Shaping a nanobody against the small subunit of 3-isopropylmalate dehydratase

A phenylalanine, flanked by a valine and a methionine, marks a patch of strands and loops on our target, the small subunit of 3-isopropylmalate dehydratase from Heliobacterium modesticaldum. Every structure and binding effect here is computed, not measured.

Target sequence: MEFTGRVWKFGKDIDTDAIIPARYLNTTSPEELAKHCMEDADPSFPQKVRKGDIIVADKNFGCGSSREHAPIAIKAAGVPCVIAKSFARIFFRNAINIGLPIFECPEAVDGIREGDVVQVNADRGVIFNMTTGQTYTAKALPASMQSIIQAGGLMQYVKTRVAEGK

Starting nanobody: QVQLVETGGGLVQPGGSLRLSCTASGFTLKDYFMNWVRQAPGKGLEWLSGINSDDDVAYYADSVKGRFTISRDNAKNTLYLQMNSLQPDDTAVYFCAKVDLAQAGKRSGSFGYAYWGQGTQVTVSS

This is the structural model for those sequences.
Amino acid sequence: MEFTGRVWKFGKDIDTDAIIPARYLNTTSPEELAKHCMEDADPSFPQKVRKGDIIVADKNFGCGSSREHAPIAIKAAGVPCVIAKSFARIFFRNAINIGLPIFECPEAVDGIREGDVVQVNADRGVIFNMTTGQTYTAKALPASMQSIIQAGGLMQYVKTRVAEGK
Amino acid sequence: QVQLVETGGGLVQPGGSLRLSCTASGFTLKDYFMNWVRQAPGKGLEWLSGINSDDDVAYYADSVKGRFTISRDNAKNTLYLQMNSLQPDDTAVYFCAKVDLAQAGKRSGSFGYAYWGQGTQVTVSS
């Protein structure tokens, strides 16, 4: 899996309310959640984000209340992956489970600026900043988590294993 | 054998236009994220523009946005850079570049996952 996009840069402690405000959690529609993704962190994001754009953030991305609506909103907005210095544990699990690739790479976060164009090879964990020419390698995910992401999420992963195992 | 050949450079007056071409051989250009990069005298490499393999979405550095347009012709396996409103600080050697993150390890220097050709000289002066 490879991704290319323009970077939206955020700081530390971007919580789940910043990612998807609680006032929108009464919908089950990924498309409706996408319209309000990052709205309280940057009101221009839902207006200007384009398919392929990548979120880069500092420490503790996805902290606060545990809600799978947060990674659903990100994925539905057309963001193919998130790069951060670290992720809140529950956000990390929810992102994997819905098939949103995430990369923990402090060096990449320090070297990537708002508006940079980056490429990511998810299979190798390679992050290449085209704007600067710099390359970074993210921490590897356990193989079971990589399989879930490659399947497109936990539900799809389970369906695939049932079809093959039976 | 993989090759990238840049052409179309030359001397142009300030405010002028040029179209650069990059013909690829040994690989299918549409399968890769393709790029234009330049090197001004005494300076490092500067990325200018790229075009996505999947949906032909184009990206531009701030320094060239609105003046330069990347495109490609898949039938001719050729990448283009239309350059308008050229200024003296656009003087550089221009390279097209193939990026391949599937390669084991990176190559030496900046843009270590990029392959490029010999380049074409663009000179903007009165």

Numbering runs sequentially along each chain, not by an antibody scheme. At the start, the nanobody's CDR3 loop lies across that trio, target Val126, Phe128 and Met130, while its Phe33 (CDR1), Trp47 (framework) and Tyr59 (CDR2) gather around target Val117. All mutations are in the nanobody, and each candidate is built on and compared with the best design so far, the parent.

1. What does N52Q/S53K/V99F/L101I do? In CDR2, Asn52 grazes target Thr4 and Ser53 has no steady partner. In CDR3, Val99 meets target Gln119, Phe128 and Met130, while Leu101 spans target Gln119, Val120, Asn121, Val126 and Phe128. The candidate outperforms in silico and becomes the parent. Gln52 hydrogen-bonds to the backbone of target Thr4, Phe99 rests on target Phe128 and Met130, and Ile101 keeps the leucine's partners. Longer reach and aromatic packing may both help, but no mutation is isolated.

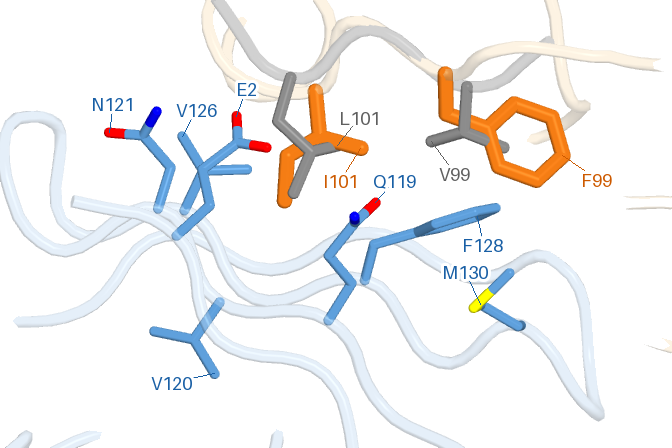
L101I and V99F beside target Gln119, Val126, Phe128 and Met130, with old side chains gray, new ones orange and target residues blue. Here and below, any dashes link polar atoms that lie close in one sampled model; the discussion ignores those that don't recur across predictions.

2. CDR3's Phe111 lies against target Phe128 and Gly133, so what follows from F111I? The mutation is predicted to be deleterious. Isoleucine keeps the first contact and loses the second, suggesting that a flat ring fits against glycine's backbone better than a branched chain does.

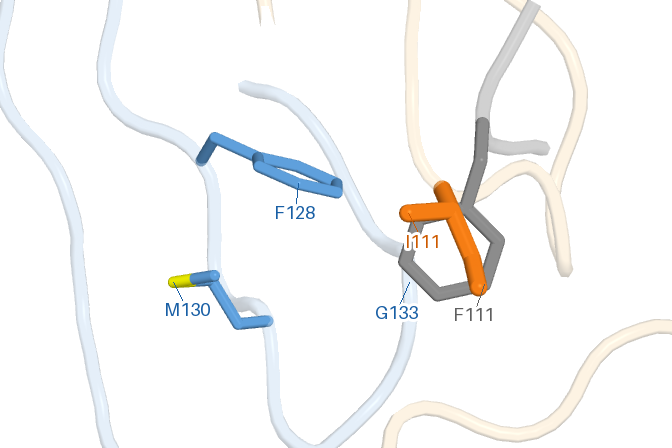
F111I beside target Phe128, Met130 and Gly133.

3. How does CDR3 take A102S/S110G/G112Q/A114D? Ala102 makes a backbone hydrogen bond to target Arg124, Ser110 brushes target Gly133, and the other two lack steady contacts. This candidate is less likely to bind, by the model. Ser102 loses the bond and Gln112 only skims target Phe128, so the exchange may be a poor one, though the cause is unresolved.

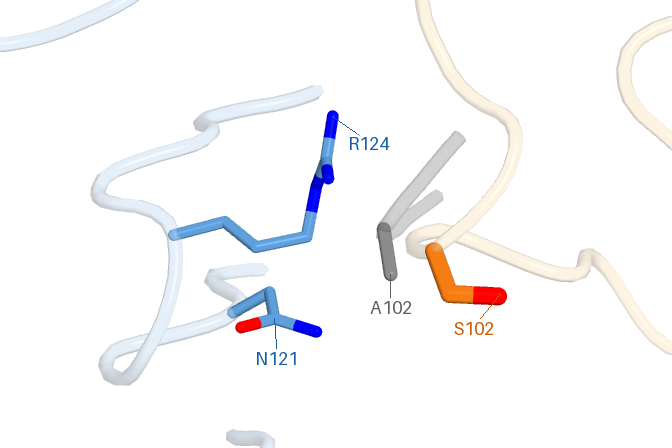
A102S beside target Asn121 and Arg124.

4. What about A102S/A104V/G109S/S110G, which repeats two of those mutations and replaces Ala104 and Gly109, both lightly touching target Thr135? The set is predicted to be neutral, and the parent stays. Val104 settles against target Val126 and Thr135, while Ser102 again lacks the hydrogen bond. Gain and loss may cancel.

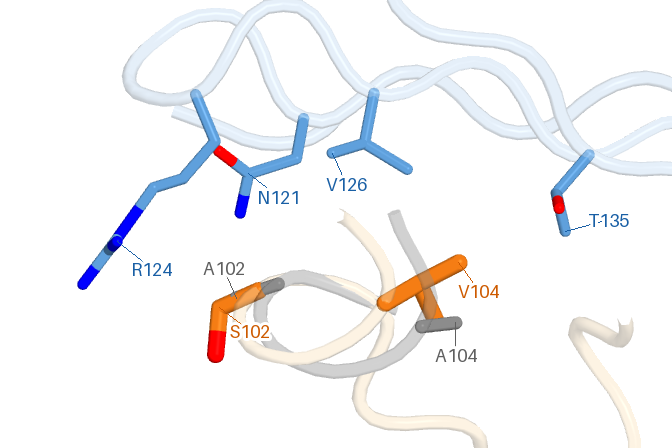
A102S and A104V with target Asn121, Arg124, Val126 and Thr135.

5. Where does F33Y/V57W/G105H/F111L lead? Phe33 bridges target Thr4 and Met130, and Phe111 covers target Phe128 and Gly133. CDR2's Val57 grazes target Arg50, and CDR3's Gly105 skims the area around target Thr135. The candidate underperforms badly in silico. Trp57 and His105 each find a target arginine, but Tyr33 leaves target Met130 and Leu111 hardly reaches target Phe128. Peripheral gains apparently cannot replace central hydrophobic packing.

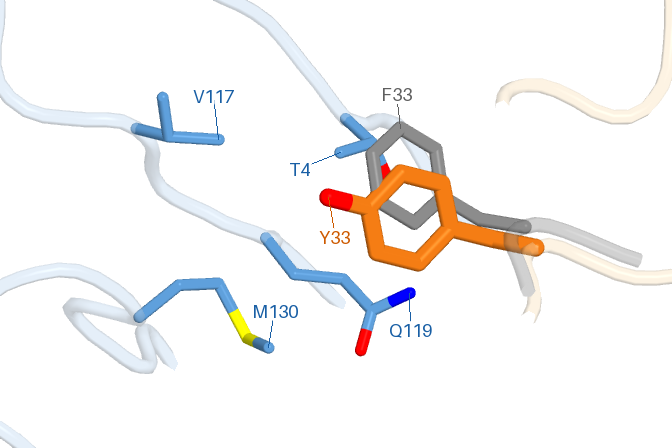
F33Y with target Thr4, Val117, Gln119 and Met130.

6. What should we expect of A58T/A104V/S110G/G112Q? Ala104 and Ser110 brush target Thr135 and Gly133 respectively, while Ala58 and Gly112 have no steady partners. The model finds this candidate more likely to bind, and it becomes the parent. Val104 meets target Val126, Gly110 makes a backbone hydrogen bond to target Thr135, and Val57 now leans on target Arg50. Valine plausibly adds nonpolar surface while glycine lets the loop bend closer.

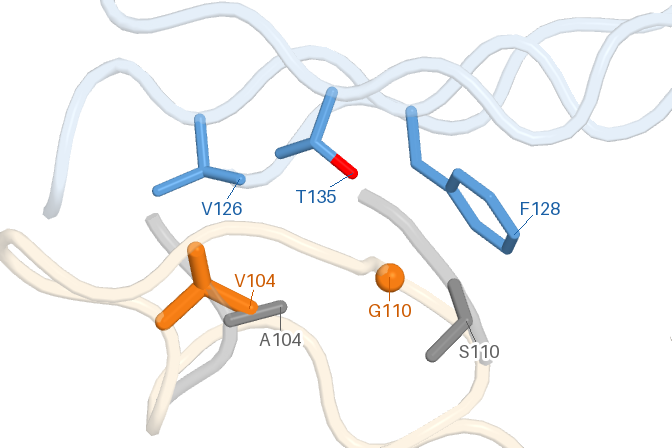
S110G and A104V near target Val126, Phe128 and Thr135, with the old binder laid onto the new pose.

7. How does F33L/D54G/V57T/F111Y fare? Phe33 and Phe111 hold target Met130 and Phe128 respectively, Val57 rests on target Arg50, and Asp54 is free. It is predicted to be deleterious. Tyr111 adds hydrogen bonds to the backbone of target Met130 and Gly133, but Leu33 and Gln52 both lose their hold on target Thr4, and Thr57 loosens. Those losses may outweigh the new bonds.

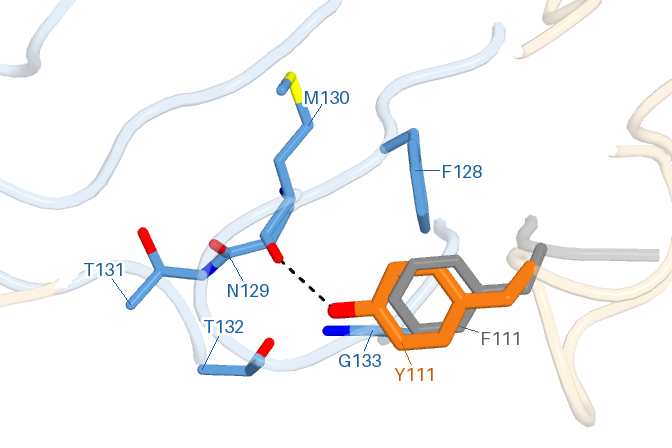
F111Y beside the target stretch from Phe128 to Gly133.

8. What comes of V57K/F99M/I101F/Q103K? Val57 touches target Arg50, Phe99 covers target Phe128 and Met130, Ile101 nestles between the strands bearing target Gln119 and Val126, and Gln103 is unengaged. Binding becomes far less likely, by the model. Lys57 forms a salt bridge with target Asp53 but sits beside positive Arg50. Met99 loses target Met130, and Phe101 loses target Val120 and Phe128. Repulsion and poorer fit could both contribute.

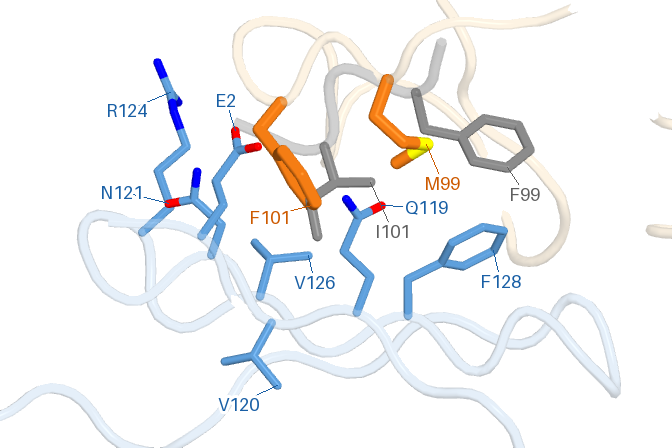
I101F and F99M with target Gln119, Asn121, Val126 and Phe128.

9. And K53Y/V57Y/V104L/G109S? Lys53 and Gly109 graze target Glu2 and Thr135, while the valines contact target Arg50 and Val126. It ties with the parent in silico and is not kept. Tyr57 retains its partner and Leu104 also reaches target Thr135, but Gly110 loses its hydrogen bond as Ser108 gains one. The rim seems able to trade one contact for another.

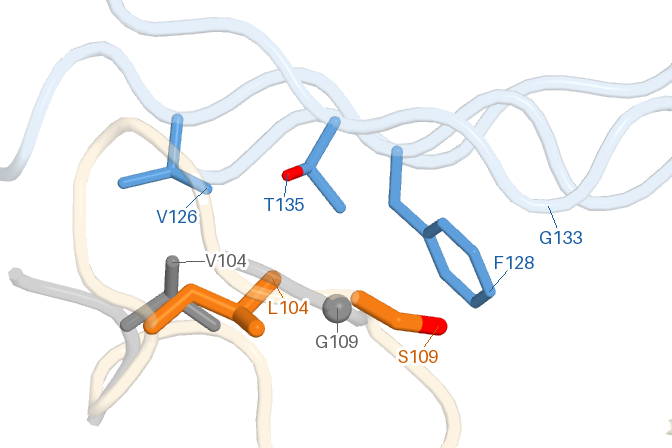
V104L and G109S with target Val126, Phe128, Gly133 and Thr135.

10. What happens with F33S/Y59F/I101H/F111I? Tyr59 lies on target Gly5 and Val117, and the other three together cover target Val126, Phe128 and Met130. The set is predicted to be strongly deleterious. No reliable binding pose emerges, so there are no contacts to interpret, though putting polar groups at two hydrophobic positions is a plausible cause.

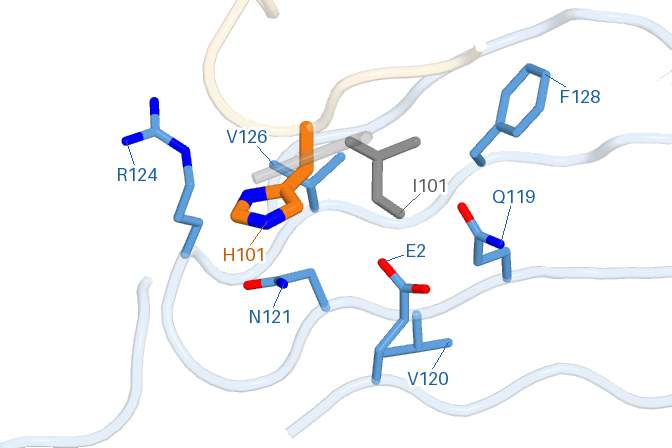
I101H with target Gln119, Asn121, Val126 and Phe128.

11. What does A102S do alone, now that Ala102 only skims target Glu2, Asn121 and Arg124? It is predicted to be neutral, and alanine stays. Ser102 makes a backbone hydrogen bond to target Arg124, but alanine does so in an earlier parent, so the hydroxyl probably adds little.

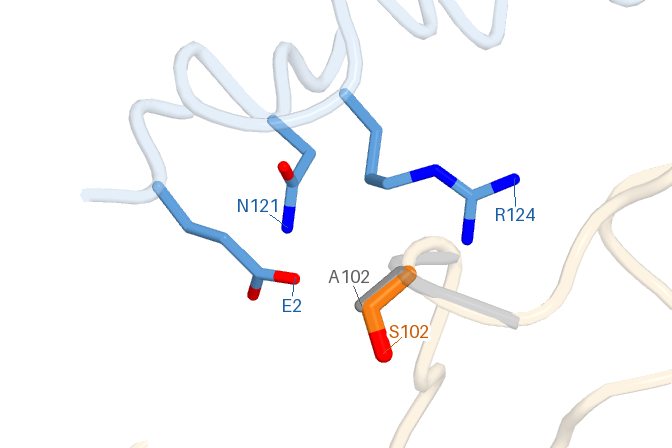
A102S beside target Glu2, Asn121 and Arg124.

12. How does V104I/G109R/G110E/F111Y compare? Val104 contacts target Val126, Gly109 brushes target Thr135, Gly110 bonds to it, and Phe111 sits on target Phe128 and Gly133. The candidate underperforms in silico. Tyr111 hydrogen-bonds along target Gly133 to Thr135, yet neither Arg109 nor Glu110 finds a steady partner. Losing the glycines may deny the loop a shape it prefers.

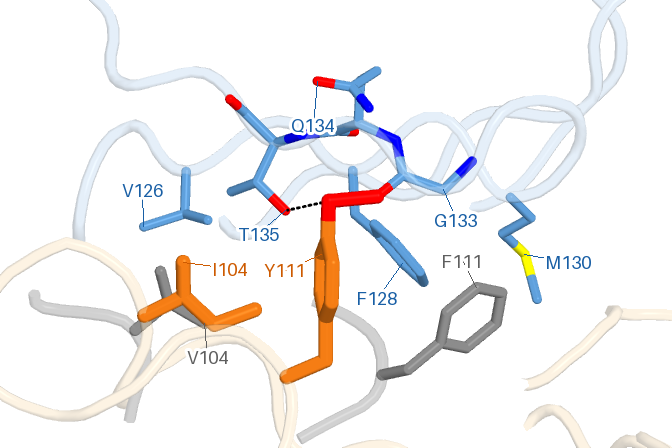
F111Y and V104I with target Val126, Phe128, Gly133, Gln134 and Thr135.

13. What of L29V/V57T/A102S/F111W? CDR1's Leu29 has no steady contact, Val57 meets target Arg50, Ala102 grazes target Arg124, and Phe111 spans target Phe128 and Gly133. By the model, this candidate is less likely to bind. Trp111 exchanges target Gly133 for Met130, which Phe99 gives up. The larger ring may displace its neighbour.

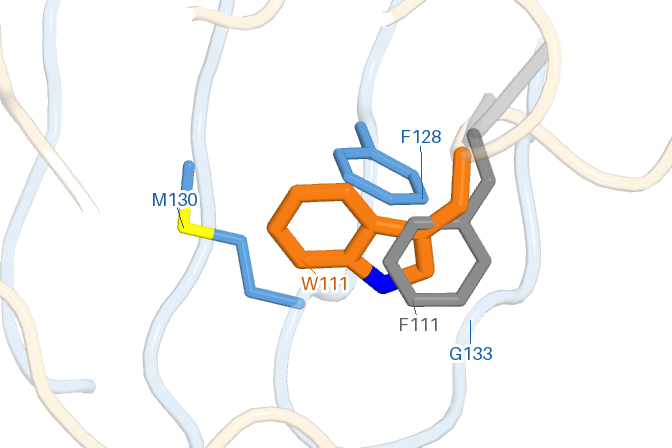
F111W beside target Phe128, Met130 and Gly133.

14. What results from N35Y/Q52T/Y59D/A102Y? Asn35 and Ala102 lightly touch target Met130 and Arg124, Gln52 bonds to target Thr4, and Tyr59 covers target Gly5 and Val117. It underperforms by a wide margin in silico. The pose is too uncertain to explain why, although shortening two contacting side chains while enlarging two small ones could spoil the fit.

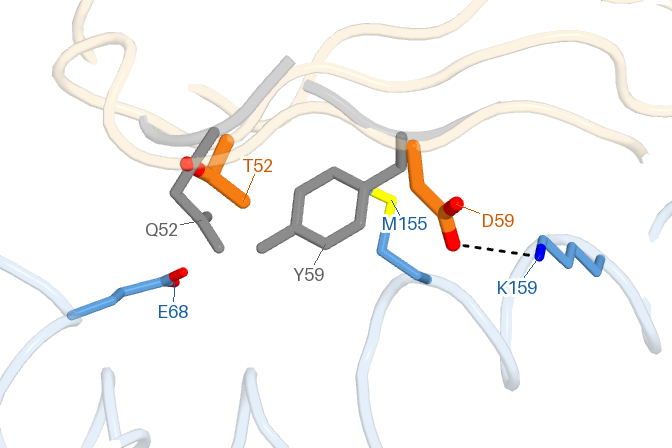
Y59D and Q52T with target Glu68, Met155 and Lys159, the old binder laid onto the new pose.

15. With Phe99 resting on target Phe128 and Met130, what does F99M do by itself? The mutation is predicted to be deleterious. Met99 keeps only the first partner, Gly110 loses its bond to target Thr135, and Phe111 leaves target Gly133. A rigid ring may brace CDR3 in a way that flexible methionine cannot.

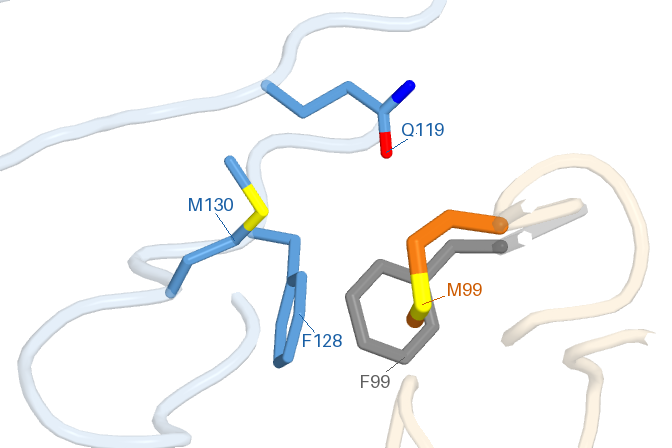
F99M beside target Gln119, Phe128 and Met130.

16. How do the hydrophobic swaps F33L/F99V/I101L/V104I play out? Both phenylalanines contact target Met130, and both Ile101 and Val104 contact target Val126. The candidate is much less likely to bind, by the model. Leu33 keeps its partners, but Val99 misses target Met130, Leu101 and Ile104 slip off target Val126, and Gln52 loses its hydrogen bond. Shape seems to matter beyond hydrophobicity.

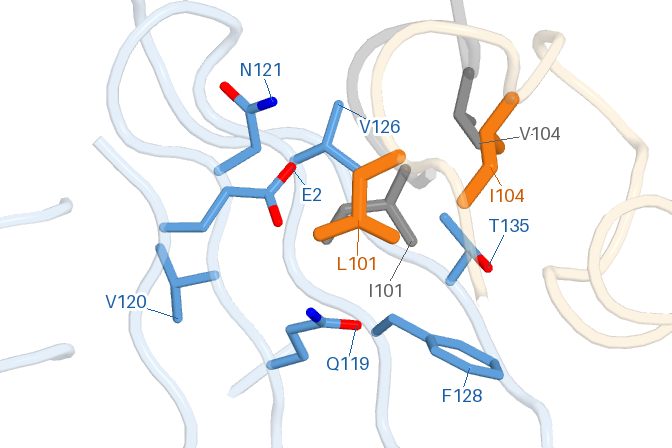
I101L and V104I with target Gln119, Val126, Phe128 and Thr135.

17. What follows from F33L/Q52L/I101F/A102S? Phe33 and Gln52 engage target Thr4, Ile101 reaches from target Gln119 to Phe128, and Ala102 brushes target Arg124. The prediction is strongly deleterious. Leu52 touches target Thr4, but its side chain cannot hydrogen-bond, and Phe101 abandons target Val126 and Phe128 while gaining Glu2. As in candidate 8, a ring may be too bulky for this seat.

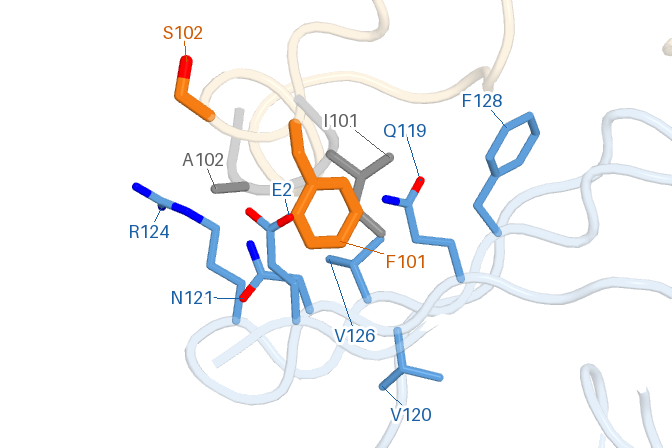
I101F and A102S with target Glu2, Gln119, Arg124, Val126 and Phe128.

18. Gly105 in CDR3 now has no steady target contact, so what does G105T bring? It is predicted to be slightly beneficial, and the candidate becomes the parent. Thr105 has no steady partner either, so its own contacts do not explain the gain. It might restrict the loop's movement.

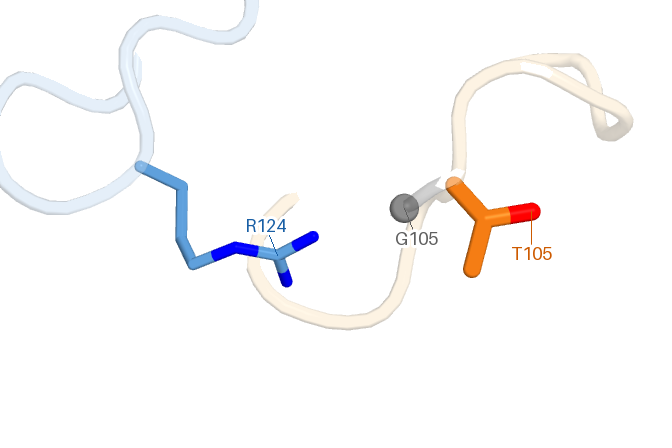
G105T with target Arg124.

19. Where does F99M/A102S/V104I/F111Y land? Both phenylalanines contact target Phe128, Ala102 and Val104 make backbone hydrogen bonds to target Arg124, and Val104 also covers target Val126 and Thr135. It underperforms the parent in silico. Met99 keeps the ring's partners and Tyr111 bonds to the backbone of target Met130, but Ile104 and Gly110 lack their backbone bonds, and Ile101 leaves target Val126. Again the loop may be less well braced.

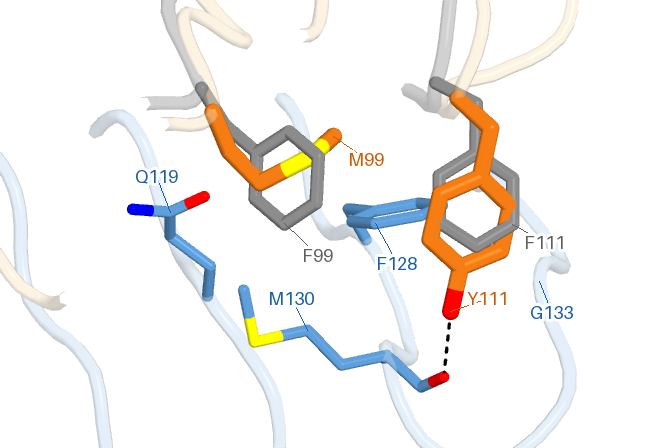
F111Y and F99M with target Gln119, Phe128, Met130 and Gly133.

The best design is candidate 18, which carries N52Q/S53K/A58T/V99F/L101I/A104V/G105T/S110G/G112Q. By the model it is far more likely to bind than the starting nanobody, and its interface is confidently predicted.

Final sequence: QVQLVETGGGLVQPGGSLRLSCTASGFTLKDYFMNWVRQAPGKGLEWLSGIQKDDDVTYYADSVKGRFTISRDNAKNTLYLQMNSLQPDDTAVYFCAKFDIAQVTKRSGGFQYAYWGQGTQVTVSS

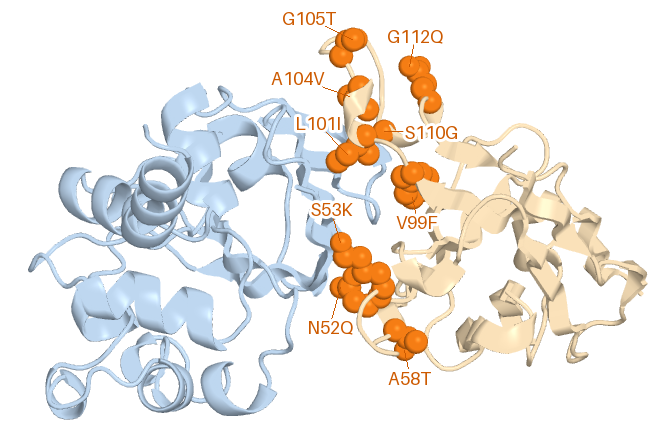
The whole final complex, with the target pale blue, the binder pale orange and side chains that differ from the start as orange spheres.

So what does this target want? The predictions favor phenylalanines at binder positions 99 and 111, sharing target Phe128 and extending to Met130 and Gly133 respectively. Single mutations support both choices. Combined mutations suggest, less directly, a branched Ile101 between target Gln119 and Val126, a modest aliphatic side chain at binder position 104, and the aromatic Phe33 and Tyr59 which, with the unvaried Trp47, cover target Met130 and Val117.

Around that core, the predictions favor binder Gln52 reaching the backbone of target Thr4, a flexible Gly110 bonding to target Thr135, and, slightly, threonine at binder position 105. They disfavor candidates that shrink or enlarge the central rings, put a ring at binder position 101, or replace the loop glycines at 109 and 110 with charged residues. Extra hydrogen bonds are no guarantee: every candidate with Tyr111 gains at least one there, and every one underperforms in silico.